Researcher: The target is a DUF503 domain-containing protein from a Bacillota bacterium.

Target sequence: MGGVHLIVGVCLLTLRLHSTHSLKEKRSVIKRLVARMQNQLNVSVAEVDAHDIWGKAVIALSTVSLSEEVIRGIFQQAETLTEQVPGVELIDVSVSLL

Starting minibinder: SEKLKKAEKILDKMLSIVEKGASPKNIEELEELIAALVSLMESYPELAKNFRRQAKNHIEALKVSKDKKILRKIFAAILRNYKERLKEEMQ

Modelled complex:
Amino acid sequence: MGGVHLIVGVCLLTLRLHSTHSLKEKRSVIKRLVARMQNQLNVSVAEVDAHDIWGKAVIALSTVSLSEEVIRGIFQQAETLTEQVPGVELIDVSVSLL
Amino acid sequence: SEKLKKAEKILDKMLSIVEKGASPKNIEELEELIAALVSLMESYPELAKNFRRQAKNHIEALKVSKDKKILRKIFAAILRNYKERLKEEMQ
Repeated sequence: MGGVHLIVGVCLLTLRLHSTHSLKEKRSVIKRLVARMQNQLNVSVAEVDAHDIWGKAVIALSTVSLSEEVIRGIFQQAETLTEQVPGVELIDVSVSLL
Repeated sequence: SEKLKKAEKILDKMLSIVEKGASPKNIEELEELIAALVSLMESYPELAKNFRRQAKNHIEALKVSKDKKILRKIFAAILRNYKERLKEEMQ
């Protein structure tokens, strides 16, 4: 059985949600963003650590690839998708290669 | 529904296993439960396909990585998300 040299990337996106018109609207925004990432990117993605005192959310993504450059490109696309969402501010990006 | 109740039970068991750790034995058990859950979701082929892809990809990441802590956290969040999605889709 041949070996595969896979790299695992993890990206944590920390978001501030500025929309204060409805808590329901905030949850809907995050669900839609996660769904877009699932549909458009080769990632595992979910909201994690939503200890959300100040309209804060953390989205975690992971992906597996033979190429570090592919992994970083996927995470850049995720950042771009996040930046396109009205009422959401991207306040931190953490990338780890595991 | 009966299928929904079975699917929720499998997801709860997977969540329990993920919280215990990512030993080779736990990963093997997760793989078996993933297959069982996908089989239960055959009537919802898009949901099943999406889950299978994400879960298998994530299990491979767990096998490859030496630092499993964040990956276990991500997987638990994915499983909770699918538990909610199953309630919405299957009712």

Modeller: All structures and changes in binding here are computed predictions, unconfirmed by measurement.

Researcher: Binder His58 touches target Ser44 and hydrogen-bonds to Ser62. Binder Val64 meets target Leu6 and Val8, while binder Ala77 grazes target Ala46, Glu47 and Val48. Should we expect H58N/V64T/A77P to improve binding?

Modeller: No, expect a steep decline. No reliable bound arrangement emerges. Proline may disrupt helix 4, though the other edits could contribute.

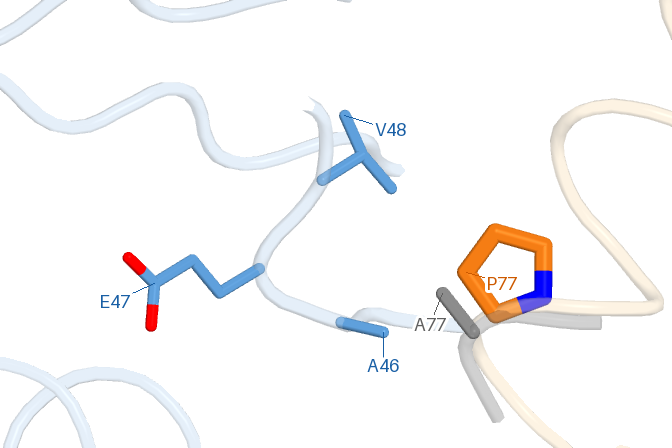
A77P near target Ala46, Glu47 and Val48, with the old side chain gray, the new orange and target residues blue. Here and below, any dashes link polar atoms that lie close in one sampled model; the description keeps to bonds found in a majority of the models.

Researcher: Binder Ala61 and Leu71 both touch target Val8, and Leu71 also reaches Leu98. Verdict on A61M/L71A/A77L?

Modeller: Predicted to be strongly detrimental, with the docking uncertain. Enlarging the alanines may crowd the interface, while trimming the leucine removes hydrophobic surface.

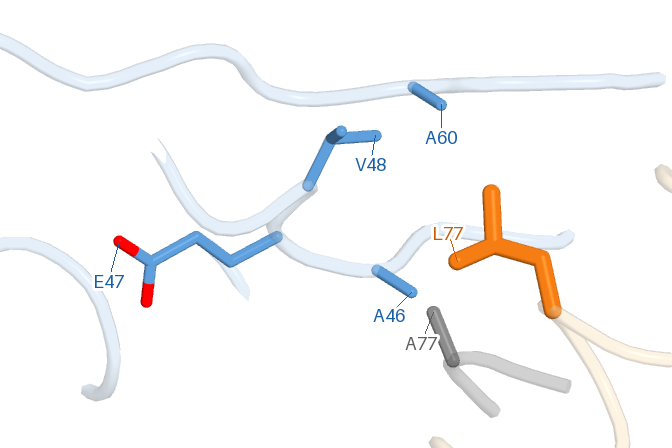
A77L near target Ala46, Val48 and Ala60.

Researcher: Binder Ser65, in a loop, touches target Leu98, and binder Arg85 hydrogen-bonds to target Gln38. What does S65L/A77M/R85L do?

Modeller: Decline, and a large predicted one, without a dependable placement. Leucine cannot replace arginine's hydrogen bond, and positions 65 and 77 may lack room.

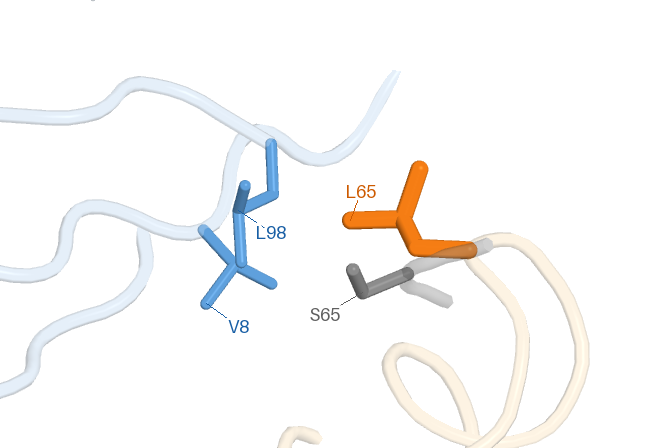
S65L near target Val8 and Leu98.

Researcher: Binder Arg53 hydrogen-bonds to the target's Gln38 backbone. Binder Gln54 touches target Gln38 and hydrogen-bonds to Ser44 and the Val45 backbone, while binder Ile78 rests against target Ser44. Better or worse after R53Q/Q54H/I78W?

Modeller: Much worse, as modelled. Gln53 disengages, His54 keeps target Gln38 but bonds to the Val43 backbone instead, and Trp78 only brushes the target. The binder's His58 and Arg85 hydrogen bonds also vanish, suggesting that the bulky rings unsettle the fit.

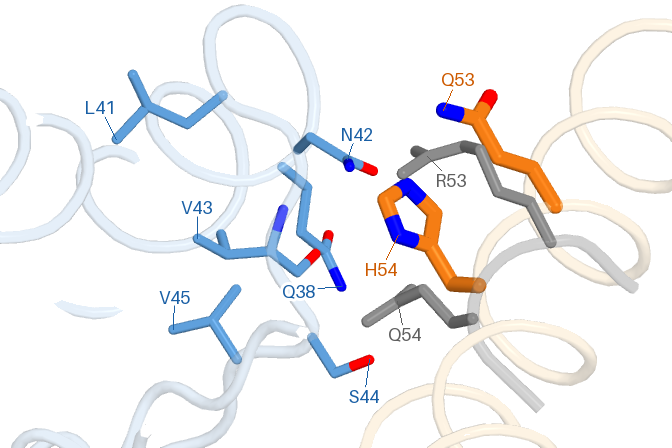
Q54H/R53Q near target Gln38, Val43, Ser44 and Val45.

Researcher: Binder Asn57 skims target Asn42, Ser44 and Val64, and binder Asn81 skims target Gln38. Is N57G/L71T/N81D, which also replaces Leu71, an upgrade?

Modeller: No, it's a major predicted downgrade, with no trustworthy complex. Both variants shortening binder Leu71 fare badly, so its hydrophobic reach may matter, though neither isolates it.

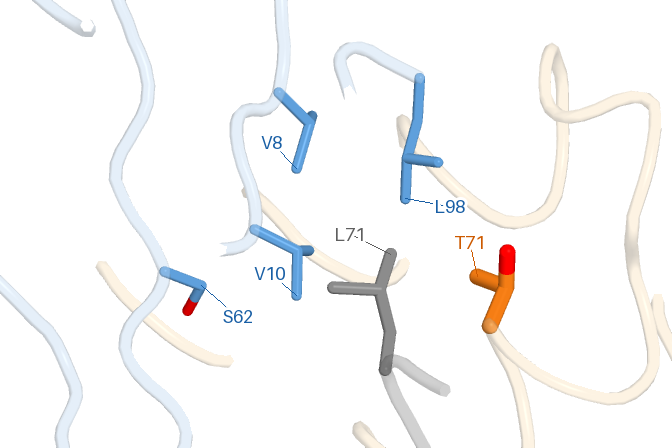
L71T near target Val8, Val10 and Leu98.

Researcher: Binder Ile70 lies against target Val10. Binder Asp67 and Glu84 lightly touch target Leu98 and Lys31, respectively. Should D67E/I70Y/E84K help?

Modeller: No, expect a sharp decline, with the binder's position unresolved. Tyrosine may be too large, and Lys84 could repel target Lys31.

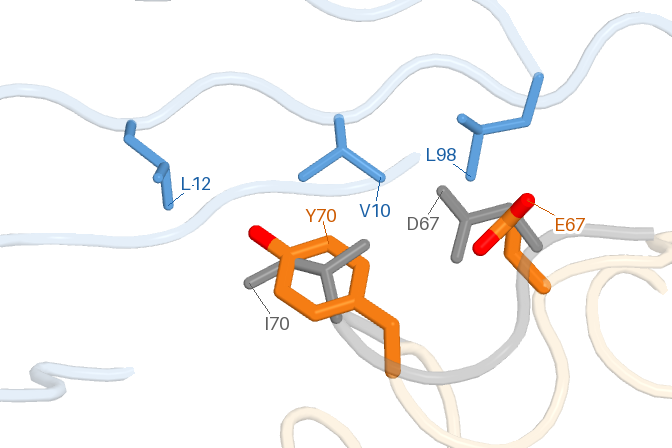
I70Y/D67E near target Val10, Leu12 and Leu98.

Researcher: Binder Asn50 grazes target Gln38, whose backbone bonds to Arg53, and His58 bonds to target Ser62. Verdict on N50S/R53Q/H58G?

Modeller: Beneficial in the prediction, making this the best design so far. Ser50 still grazes target Gln38, and Gly58 sits lightly by target Ser44. Binder Gln53, Gln54 and Asn57 now hydrogen-bond to the target's Val43 backbone, and binder Ser65 meets target Val8. Removing the histidine ring may let helix 3 settle closer, but the credit cannot be divided.

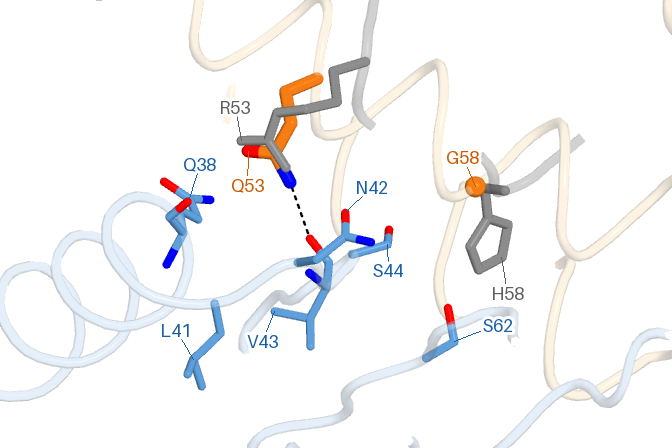
R53Q/H58G near target Val43, Ser44 and Ser62.

Researcher: Binder Val64 contacts target Leu6 and Val8, binder Lys68 now touches target Leu98, and binder Lys87 has no lasting partner. What is the consequence of V64I/K68E/K87E?

Modeller: Essentially none predicted, so the edits are dropped. Ile64 additionally reaches the target's Val64, and binder Glu84 forms a salt bridge with target Lys31. Glu68 loses contact and binder Asn57 loses its backbone bond, perhaps cancelling those gains.

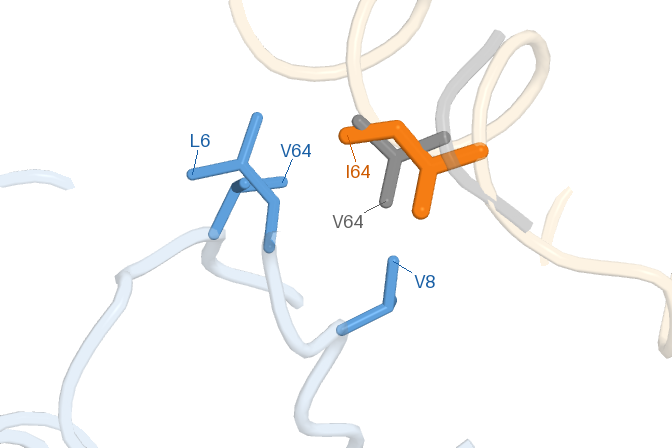
V64I near target Leu6, Val8 and Val64.

Researcher: Binder Ala48 makes no sustained contact, Glu60 touches target Val64, and Ser65 touches target Val8. Better or worse after A48S/E60L/S65A?

Modeller: Better, as computed, so these edits carry forward. Ser48 stays uninvolved, Leu60 keeps target Val64, and Ala65 meets target Val8 and Leu98. Binder Gln53 gains a bond to the target's Gln38 backbone, while binder Lys68 leaves target Leu98. Nonpolar side chains plausibly suit this hydrophobic patch better.

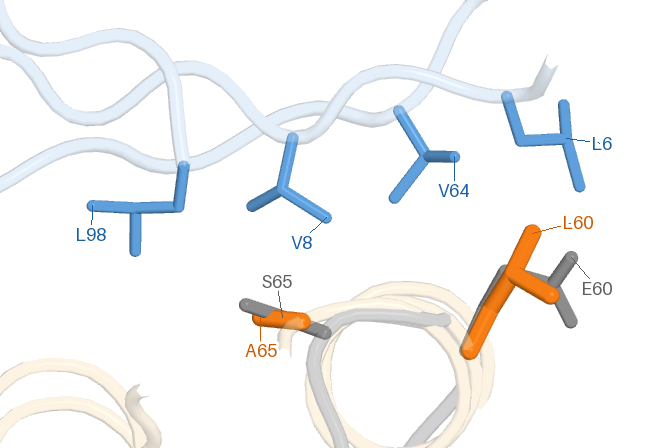
S65A/E60L near target Val8, Val64 and Leu98.

Researcher: Binder Leu47 has no regular target partner, and Ala77 grazes target Ala46, Glu47 and Val48. Is L47I/A77G an upgrade?

Modeller: Yes, a predicted upgrade, and now the best design so far. Ile47 remains uninvolved and Gly77 brushes only target Ala46. Binder Lys73 and Ile74 gain contact with target Val48 and Ser44, respectively, although binder Gln53 loses its bond to target Gln38 and binder Asn57 leaves target Val43. Glycine may let helix 4 approach more closely, consistent with the poor showing of larger replacements.

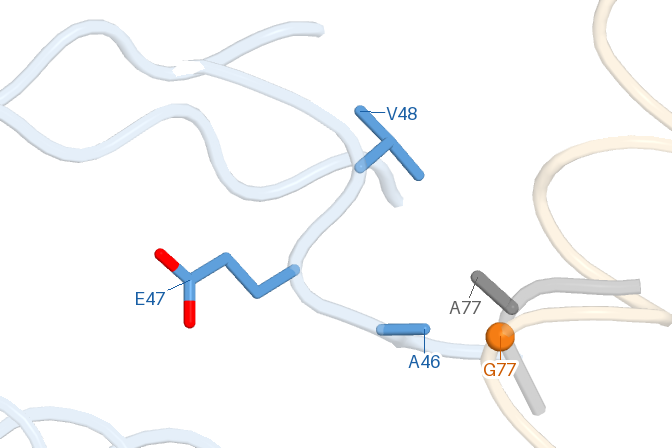
A77G near target Ala46, Glu47 and Val48.

Researcher: Binder Ile70 now touches target Val10 and Leu12, Ile78 meets target Ser44, and Glu88 forms a salt bridge with target Lys31. Should we expect improvement from I70T/I78F/E88K?

Modeller: No, expect a large decline, with no convincing bound structure. Threonine offers less hydrophobic surface, phenylalanine may crowd the interface, and lysine turns attraction into likely repulsion.

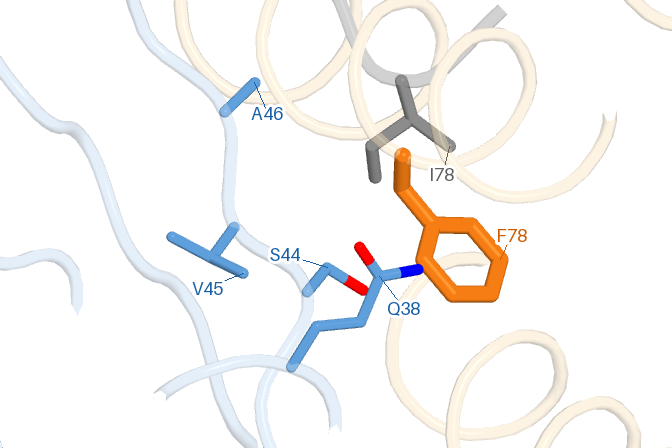
I78F near target Gln38, Ser44 and Ala46.

Researcher: Neither Lys68 nor Lys69, early in the binder's helix 4, consistently touches the target. Verdict on K68E/K69P?

Modeller: Neutral in the prediction, and not kept. Glu68 reaches target Leu98, while Pro69 stays clear. Proline is probably tolerated because a helix's first turn needs no backbone hydrogen-bond donors.

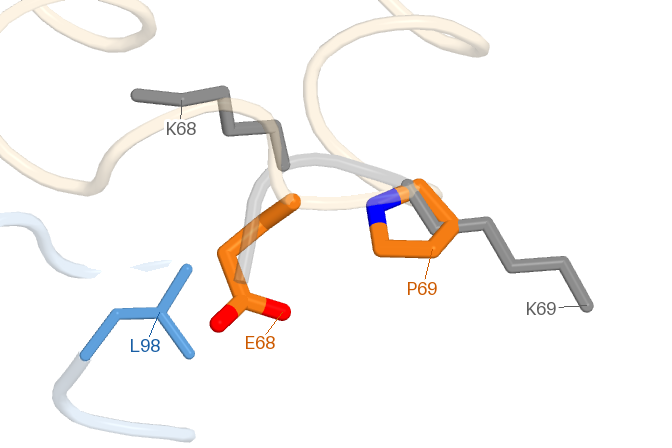
K68E/K69P near target Leu98.

Researcher: Binder Ser39, in helix 2, and Leu79 and Glu89, in helix 4, lack stable target contacts. What effect does S39D/L79A/E89A have?

Modeller: None of note is predicted, so the best design so far stands. The replacements also stay off the interface, which probably explains it, although binder Ile74 picks up target Leu61.

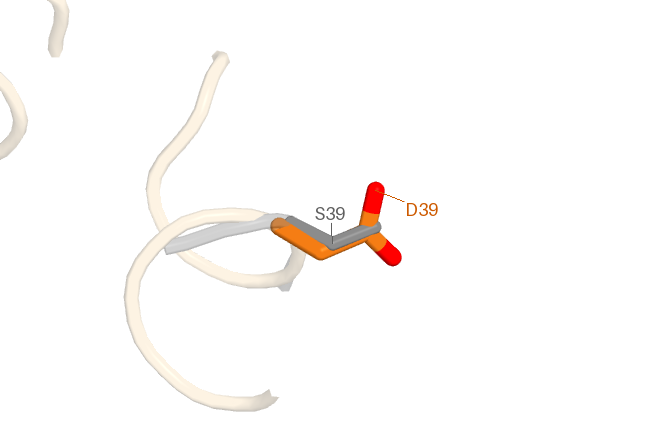
S39D, with no target residue close enough to draw.

Researcher: Binder Ser16, in helix 1, is off the interface, and binder Val64 still touches target Leu6 and Val8. Better or worse after S16K/V64I?

Modeller: Neither, it should be similar, and the edits are left out. Lys16 finds no partner, and Ile64 again adds the target's Val64. The extra carbon seems to fit without helping.

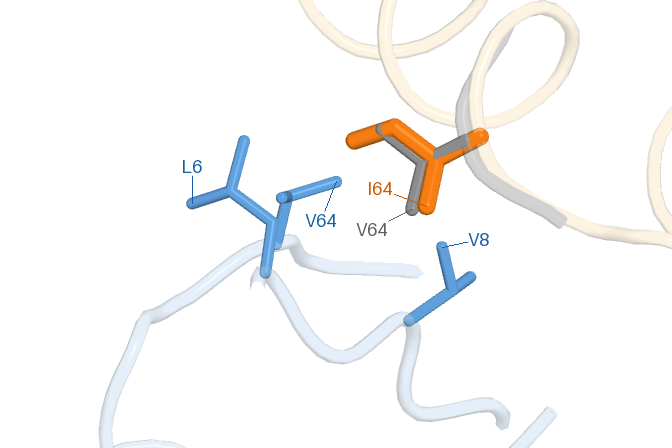
V64I near target Leu6, Val8 and Val64.

Researcher: Binder Leu60 touches target Val64, Ala65 meets target Val8 and Leu98, and Glu84 skims target Lys31. Is L60Q/A65V/E84Q an upgrade?

Modeller: No, it's a severe predicted downgrade. Gln60 and Val65 keep those partners, but Gln84 disengages and binder Leu71 loses target Leu98. Valine may wedge the surfaces apart, and glutamine is probably a poorer match than leucine for a hydrophobic neighbour.

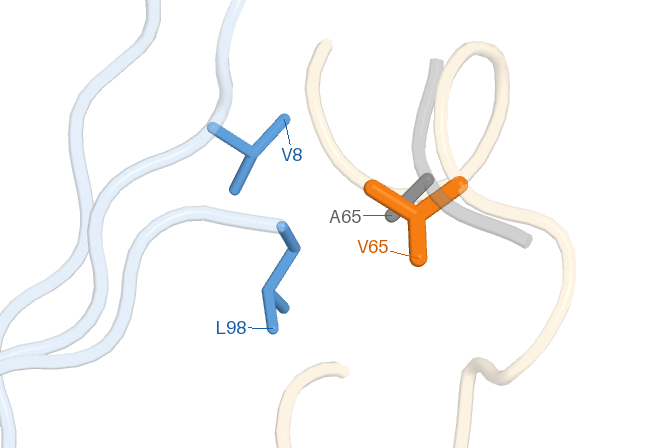
A65V near target Val8 and Leu98.

Researcher: Binder Lys68 and Lys83 make no persistent target contact. Should K68E/K83V improve binding?

Modeller: No, expect a decline. Glu68 touches target Leu98 and Val83 stays clear, so the contacts don't explain it. K68E appeared in neutral variants, which casts suspicion on K83V, perhaps because valine suits helices poorly.

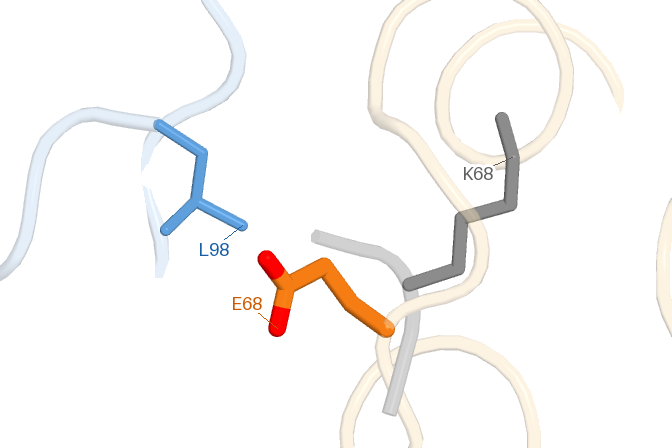
K68E near target Leu98.

Researcher: Which design is best overall?

Modeller: The one carrying L47I/A48S/N50S/R53Q/H58G/E60L/S65A/A77G. It is predicted to bind far better than the start, with a confidently modelled interface.

Final sequence: SEKLKKAEKILDKMLSIVEKGASPKNIEELEELIAALVSLMESYPEISKSFRQQAKNGILALKVAKDKKILRKIFAGILRNYKERLKEEMQ

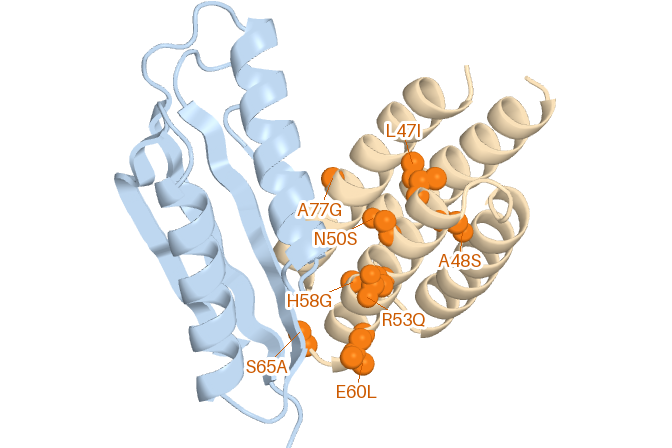
The final complex, with the target pale blue, the binder pale orange and changed side chains as orange spheres.

Researcher: What does this target want from a binder?

Modeller: The predictions favor aliphatic side chains at binder Leu60, Ala61, Val64, Ala65, Ile70, Leu71 and Ile74, covering target Leu6, Val8, Val10, Leu12, Ala60, Val64 and Leu98. Binder Ile78 and Lys73 extend the packing to target Ser44 and Val48.

They also favor polar anchors: binder Gln54 bonding to target Val43, Ser44 and Val45, binder Asn57 to target Asn42, binder Arg85 to target Gln38, and acidic binder Glu88 opposite target Lys31. Glycine suits binder positions 58 and 77, with Gly58's backbone bonding to target Ser44.

They argue against added bulk at binder positions 61, 65 and 77, aromatic rings at 70 or 78, shortening Leu71, and positive charge facing target Lys31. Because the edits came in groups, each preference remains an inference.